Nanobody variants against UPF0235 protein TEU_07805

Target sequence: MGAKFLKDTKDGALLLIYVQPKAKKNGIEGVDEWRGRLKVRIQAPPVEGKANREVVKFFSKMLGADVEIVGGETSREKTLLIRGLSAEEVRKKLGL

Starting nanobody: EVQLVESGGGLVQAGGSLRLSCVASGITISNAWLAWYRQPPGNERDWVATINNYGIGYADSVKGRFTVSRDNAKNTLYLQMNSLEPEDTATYYCWDMSDSIWGQGTLVTVSS

In silico complex, binder last:
């Protein structure tokens, strides 16, 4: 299935997410088909930097890869670069 | 509190089969994003399979031999491992993608 929120780049894969801060624990909420984003809950206050660090940590551990935010640093709509994995590899690890 | 407890490991001959179980409490697995990982002796943990309400993914090394499934009534995740090979020897862990707490794991040893 072609997911709008994942695409290949020369450096890895881009993953589009929508972040809900102030959660009791980190987790994937689901796929937001309308927004074309992976919806995630993040255990961090809505203070810039803290939520971003939790996002990077959560996805790096899950995917076994270096992750950086390359878009939307001050937005709930963020774009992640997943280095060293293809979009297909990321999709498989997410069970999509 | 979320708790995941793995079982079903043991010693098995190459070519054999085992079914691992992961009993969950503190979450309802029908809505969870769950995965199996394994750690071969002296190595890092490797991803094996993921299951959620959208689908299932497998690592290339186990595709066609391993099957992940769940029993919602028992709140239990399974890993059916067929055609086992010595390189499948590892401690197997289940993991909730929402939290970093791992169980103690269950050891699978595949002898040639």
């Amino acid at each position: 299935m072609g997911a709008k929120f994942l695409k290949d780049t020369k450096d890895g894969a881009l993953l589009l997410i929508y972040v809900q801060p102030k959660a009791k624990k980190n987790g994937i909420e689901g796929v937001d088909e309308w927004r074309g984003r992976l919806k995630v809950r993040i255990q961090a206050p809505p203070v810039e930097g803290k939520a971003n660090r939790e996002v990077v940590k959560f996805f790096s551990k899950m995917l076994g890869a270096d992750v950086e935010i390359v878009g939307g640093e001050t937005s709930r709509e963020k774009t992640l670069l997943i280095r060293g994995l293809s979009a297909e590899e990321v999709r498989k690890k997410l069970g999509l | 509190e979320v708790q995941l407890v793995e079982s079903g490991g043991g010693l098995v001959q190459a070519g054999g089969s085992l079914r691992l179980s992961c009993v969950a409490s503190g979450i309802t697995i029908s809505n969870a994003w769950l995965a199996w990982y394994r750690q071969p002796p002296g190595n890092e943990r490797d991803w094996v399979a993921t299951i959620n309400n959208y689908g299932i993914g497998y690592a290339d090394s186990v595709k066609g031999r391993f099957t992940v499934s769940r029993d919602n009534a028992k709140n239990t995740l399974y890993l059916q491992m067929n055609s086992l090979e010595p390189e499948d020897t590892a401690t197997y862990y289940c993991w909730d993608m929402s939290d970093s707490i791992w169980g103690q794991g269950t050891l699978v040893t595949v002898s040639s």

The site combines a hydrophobic patch (target I28, V31, M62, L94), several lysines and the C-terminal G95 and L96. Nanobody W33 lies on the patch, CDR2 follows the C-terminus, CDR3 reaches target N26 and M62, and framework W47 and D60 meet target K92.

All structures and outcomes are computed, without experimental confirmation. Numbering is sequential along each chain, rather than by an antibody scheme. Replacements are always in the nanobody, and the baseline is the best design so far.

1. The model says W33Q + S98T weakens the interface. W33 covers target I28, L94 and L96, whereas Q33 only grazes I28 and M62. T98 leans on target K25, losing the backbone hydrogen bond of S98 to target N26. Uncovering the hydrophobic patch is a plausible cost, but neither replacement is tested alone.

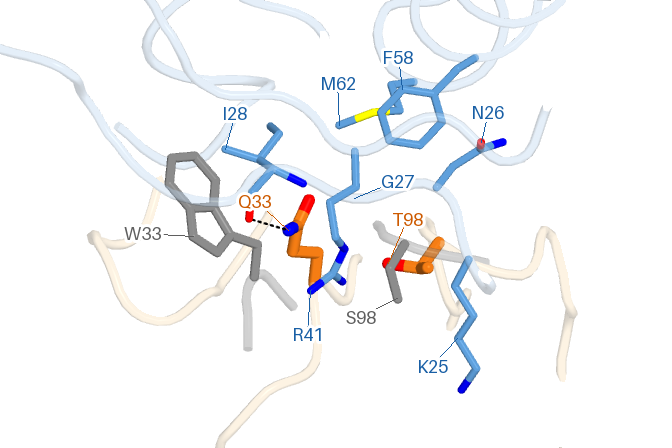
W33Q + S98T near target K25, N26, I28 and M62, with old side chains gray, new ones orange and target residues blue. Throughout, dashed lines are the polar contacts of just the one model drawn; the text follows the consensus of the predictions, so the two can differ.

2. With G57D in place, predicted binding falls sharply. G57, in CDR2, sits lightly against target K92 and G95. The aspartate variant has no reliable pose, so contacts cannot explain the loss.

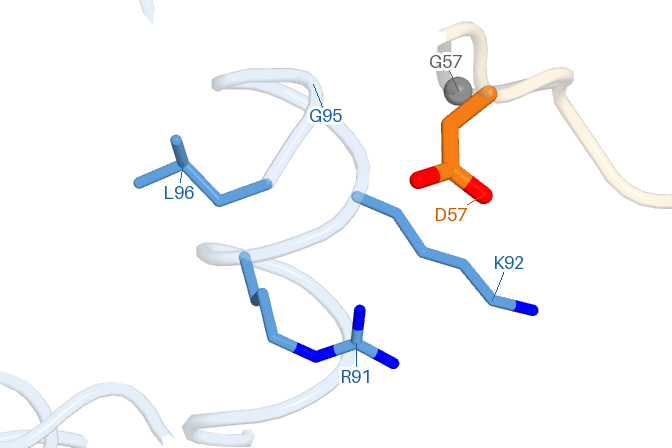
G57D near target R91, K92, G95 and L96.

3. I56T vs. the baseline in predicted binding: advantage to the variant. Both side chains only brush target G95, leaving the gain unexplained by contacts. A small polar residue may suit this lightly engaged CDR2 position better than a hydrophobic one. I56T joins the baseline.

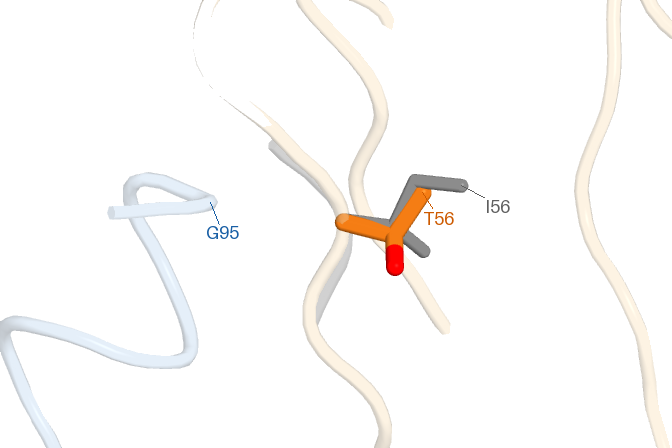
I56T beside target G95.

4. The model says G57R leaves the interface about as strong as before. Arginine forms a salt bridge with target E88, lies along K92 and G95, and hydrogen-bonds to the L96 backbone. It also brings positive charge near target R91 and K92, and nanobody Y54 loses its bond to target V31. These effects may cancel, and G57 stays.

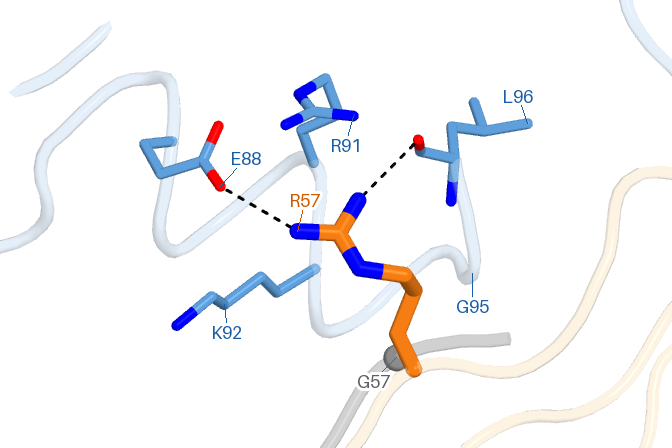
G57R among target E88, R91, K92, G95 and L96.

5. With Y54F in place, predicted binding falls. The CDR2 ring still rests on target V31 and L96, but without its hydroxyl it cannot hydrogen-bond to the V31 backbone. That bond probably helps in this baseline, and Y54 stays.

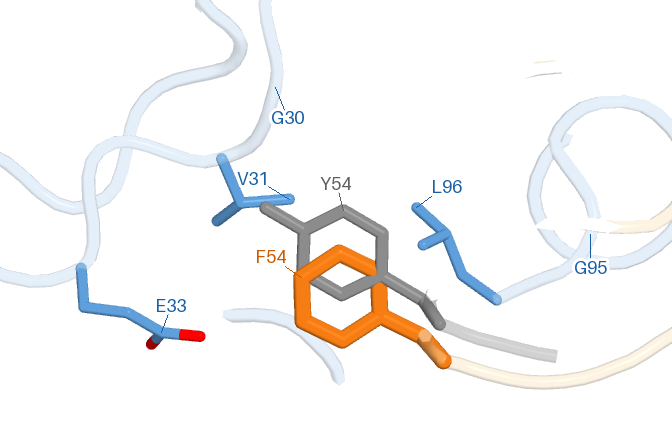
Y54F near target G30, V31 and L96.

6. G55S vs. the baseline in predicted binding: a large advantage to the baseline. G55 lies next to target G95, and the serine variant cannot be placed with confidence. The CDR2 turn may need a backbone shape that glycine adopts most easily.

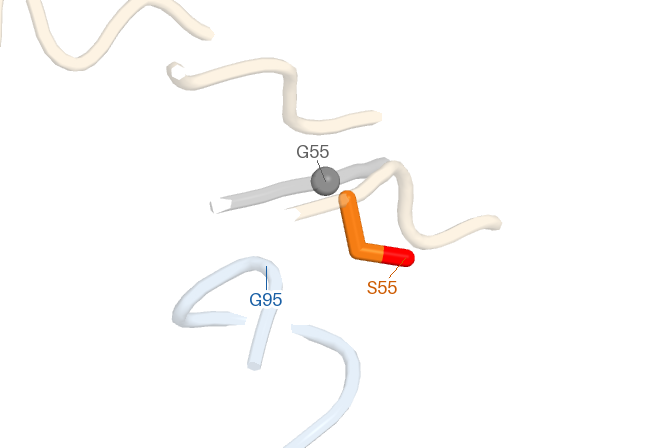
G55S beside target G95.

7. The model says S98N + S100N greatly strengthens the interface. In the current baseline, S98 hydrogen-bonds to the target I28 backbone and, through its own backbone, to target R41. N98 keeps the I28 bond and settles against target G27. Position 100 trades a bond to the target N26 backbone for contact with target K61, while nanobody D99 gains a salt bridge with target K25. CDR3 appears better seated, though neither asparagine can be credited alone. Both are carried forward.

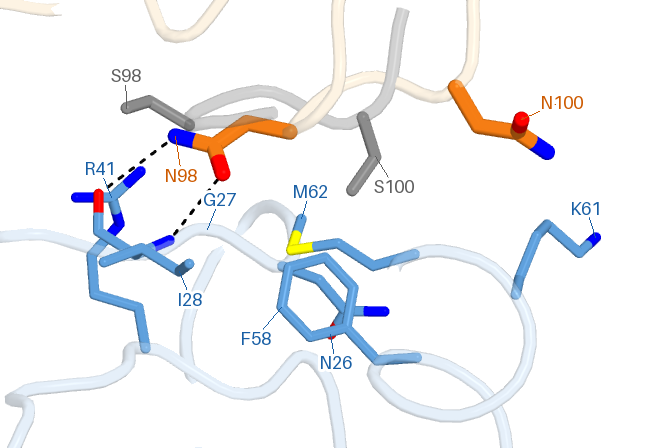
S98N + S100N near target N26, G27, I28, R41 and K61.

8. With G57P in place, predicted binding stays about level. Proline fits against target K92 and G95 more closely than glycine does, while nanobody T50 loses contact with target L94. The compact ring seems tolerated without net benefit, so G57 stays.

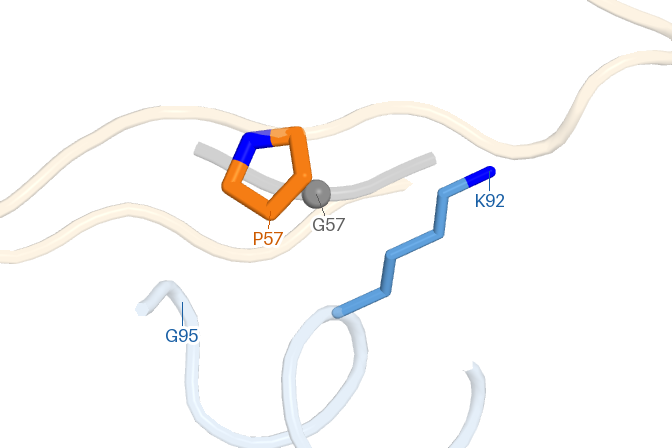
G57P beside target K92 and G95.

9. G57Y vs. the baseline in predicted binding: the baseline wins by a wide margin. The light contact of glycine with target K92 and G95 gives way to an uncertain pose. Size alone is an unlikely cause, since arginine is tolerated, but a broad, rigid ring may fit poorly.

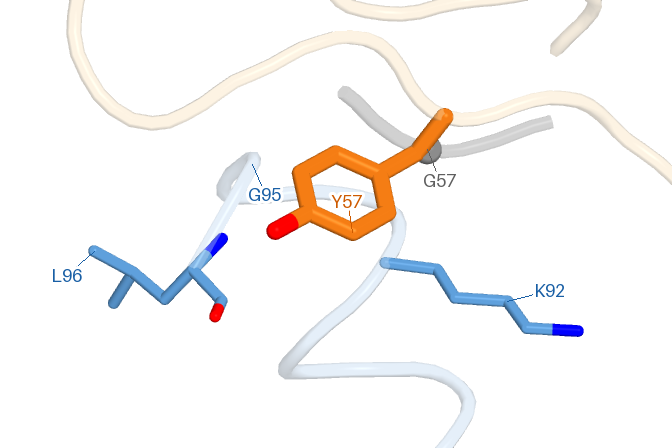
G57Y near target K92, G95 and L96.

10. The model says G55Q + D99Y greatly weakens the interface. Q55 keeps the backbone hydrogen bond that G55 makes to target G95, and adds contact and a bond with target L96. Y99 touches target K25 but cannot replace the aspartate's salt bridge. Either the lost charge pair or a strained turn, as suspected for G55S, could be responsible.

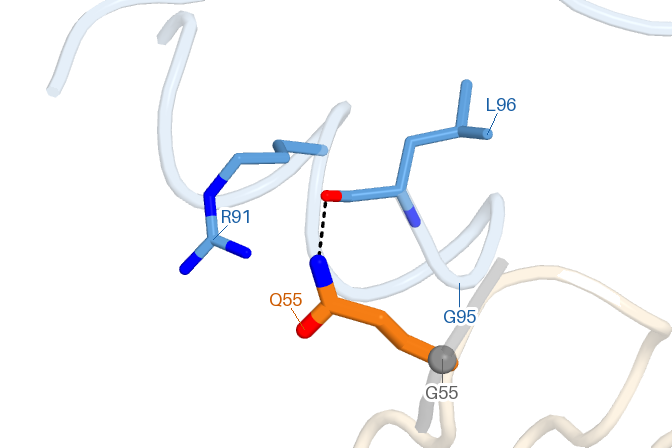
G55Q near target R91, G95 and L96.

11. With G57F in place, predicted binding drops steeply. The ring reaches target K92, G95 and L96, well beyond the touch of glycine. However, nanobody T50 loses its packing against target K93 and L94, and G55 its backbone bond to target G95. The ring appears to gain contact by displacing its CDR2 neighbors.

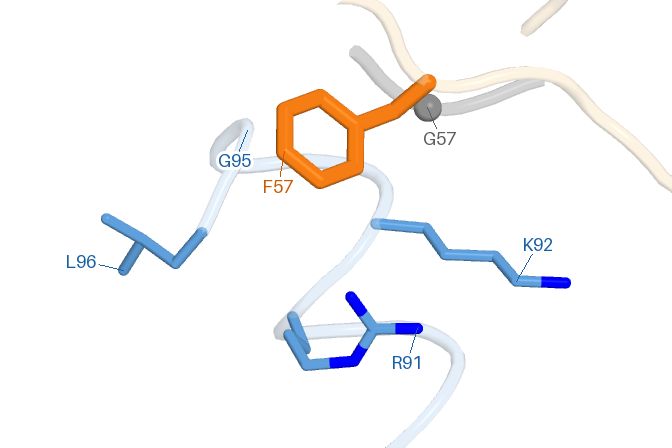
G57F against target K92, G95 and L96.

12. N52T + N98Y vs. the baseline in predicted binding: strongly in favor of the baseline. In CDR2, T52 bonds to the target G95 backbone where N52 bonds to that of L94. In CDR3, Y98 moves onto target E29 and R41, giving up the asparagine's bond to I28. Nanobody T50 and M97 also lose contact with target L94. Both loops shift their hold, so the cost cannot be assigned to one replacement.

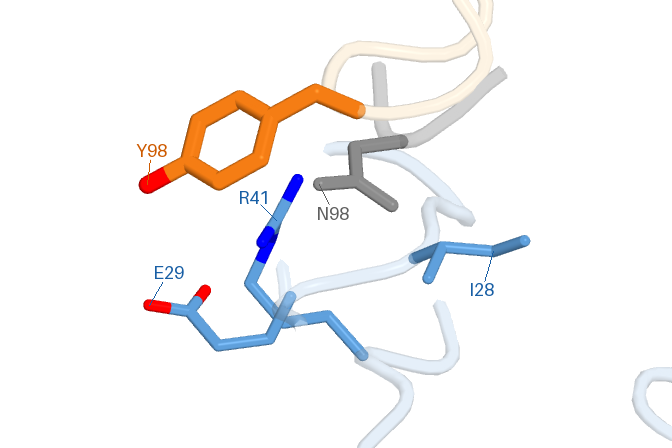
N98Y near target I28, E29 and R41, with the old binder laid onto the new pose.

13. The model says T56G weakens the interface. Glycine gains a backbone hydrogen bond to target G95, which threonine only skims, so the contacts do not explain the loss. Another glycine between G55 and G57 may leave CDR2 too flexible. T56 stays.

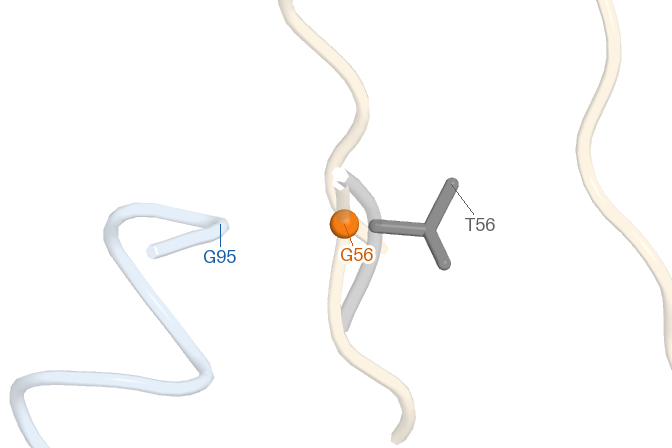
T56G beside target G95.

14. With T50Q + N98K in place, predicted binding falls sharply. In the baseline, T50 nestles against target K93, L94 and G95 and bonds to the K93 backbone, while N98 bonds to the target I28 backbone. The variant has no dependable pose. Glutamine may crowd its site, or lysine may be repelled by target K25 and R41, but the two are not separated.

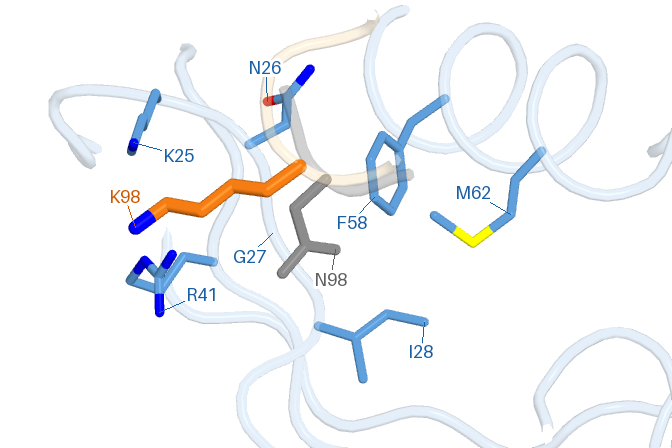
N98K near target K25, G27, I28 and R41, with the variant laid onto the earlier design's pose.

15. G57L + D99W vs. the baseline in predicted binding: a large advantage to the baseline. Leucine adds branched bulk beside target K92 and G95, and tryptophan removes the charge that pairs with target K25. No trustworthy pose emerges, and either replacement could be the cause.

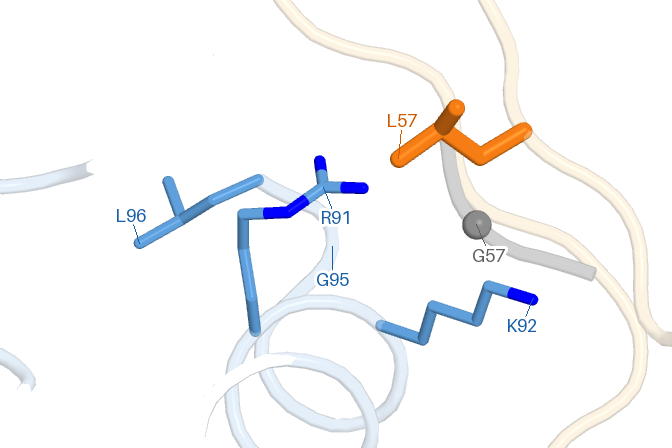
G57L near target R91, K92, G95 and L96.

16. The model says W95Y strengthens the interface. Both rings, at the base of CDR3, rest on target M62. The differences lie elsewhere: nanobody W33 gains contact with target G30, V31 and L38, while Y54 loses its bond to target V31, which is evidently dispensable here. The smaller ring may let W33 settle further into the patch. W95Y is kept.

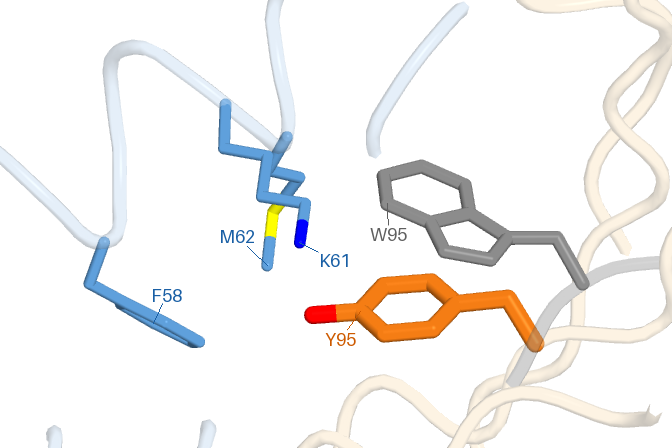
W95Y near target F58, K61 and M62.

The best design is I56T + W95Y + S98N + S100N. Its modelled interface is confident, and its predicted binding is far better than that of the starting nanobody.

Final nanobody: EVQLVESGGGLVQAGGSLRLSCVASGITISNAWLAWYRQPPGNERDWVATINNYGTGYADSVKGRFTVSRDNAKNTLYLQMNSLEPEDTATYYCYDMNDNIWGQGTLVTVSS

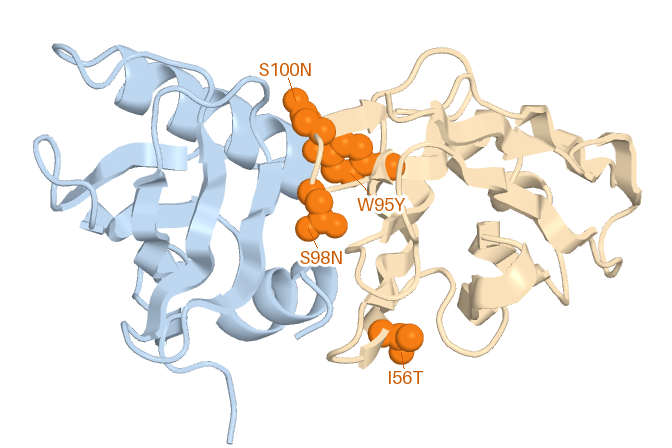
The final complex, with the target pale blue, the binder pale orange and side chains that differ from the start as orange spheres.

For this target, the predictions favor hydrophobic cover for the patch and short polar side chains for the exposed backbone around it. In the final design, nanobody W33 spans target I28, V31, L38, L94 and L96, while Y95 and M97 cover target M62. Nanobody T50, N52 and G55 hydrogen-bond to the backbone of target K93, L94 and G95, respectively, and W47 and D60 hold target K92. Tyrosine is preferred to phenylalanine at 54, and threonine to isoleucine or glycine at 56. In CDR3, the favored pair of asparagines places N98 at target I28 and R41, and N100 against target F58.

The predictions argue against adding a side chain at nanobody position 55, or aspartate or an aromatic ring at 57, where arginine and proline merely match glycine. Replacements at 33, 50, 52 and 99, leucine at 57, and threonine, tyrosine or lysine at 98 lose only in paired tests, so those warnings are less certain. Added contact is no guarantee of better predicted binding, especially when it disturbs the fit of CDR2 along the target's C-terminus.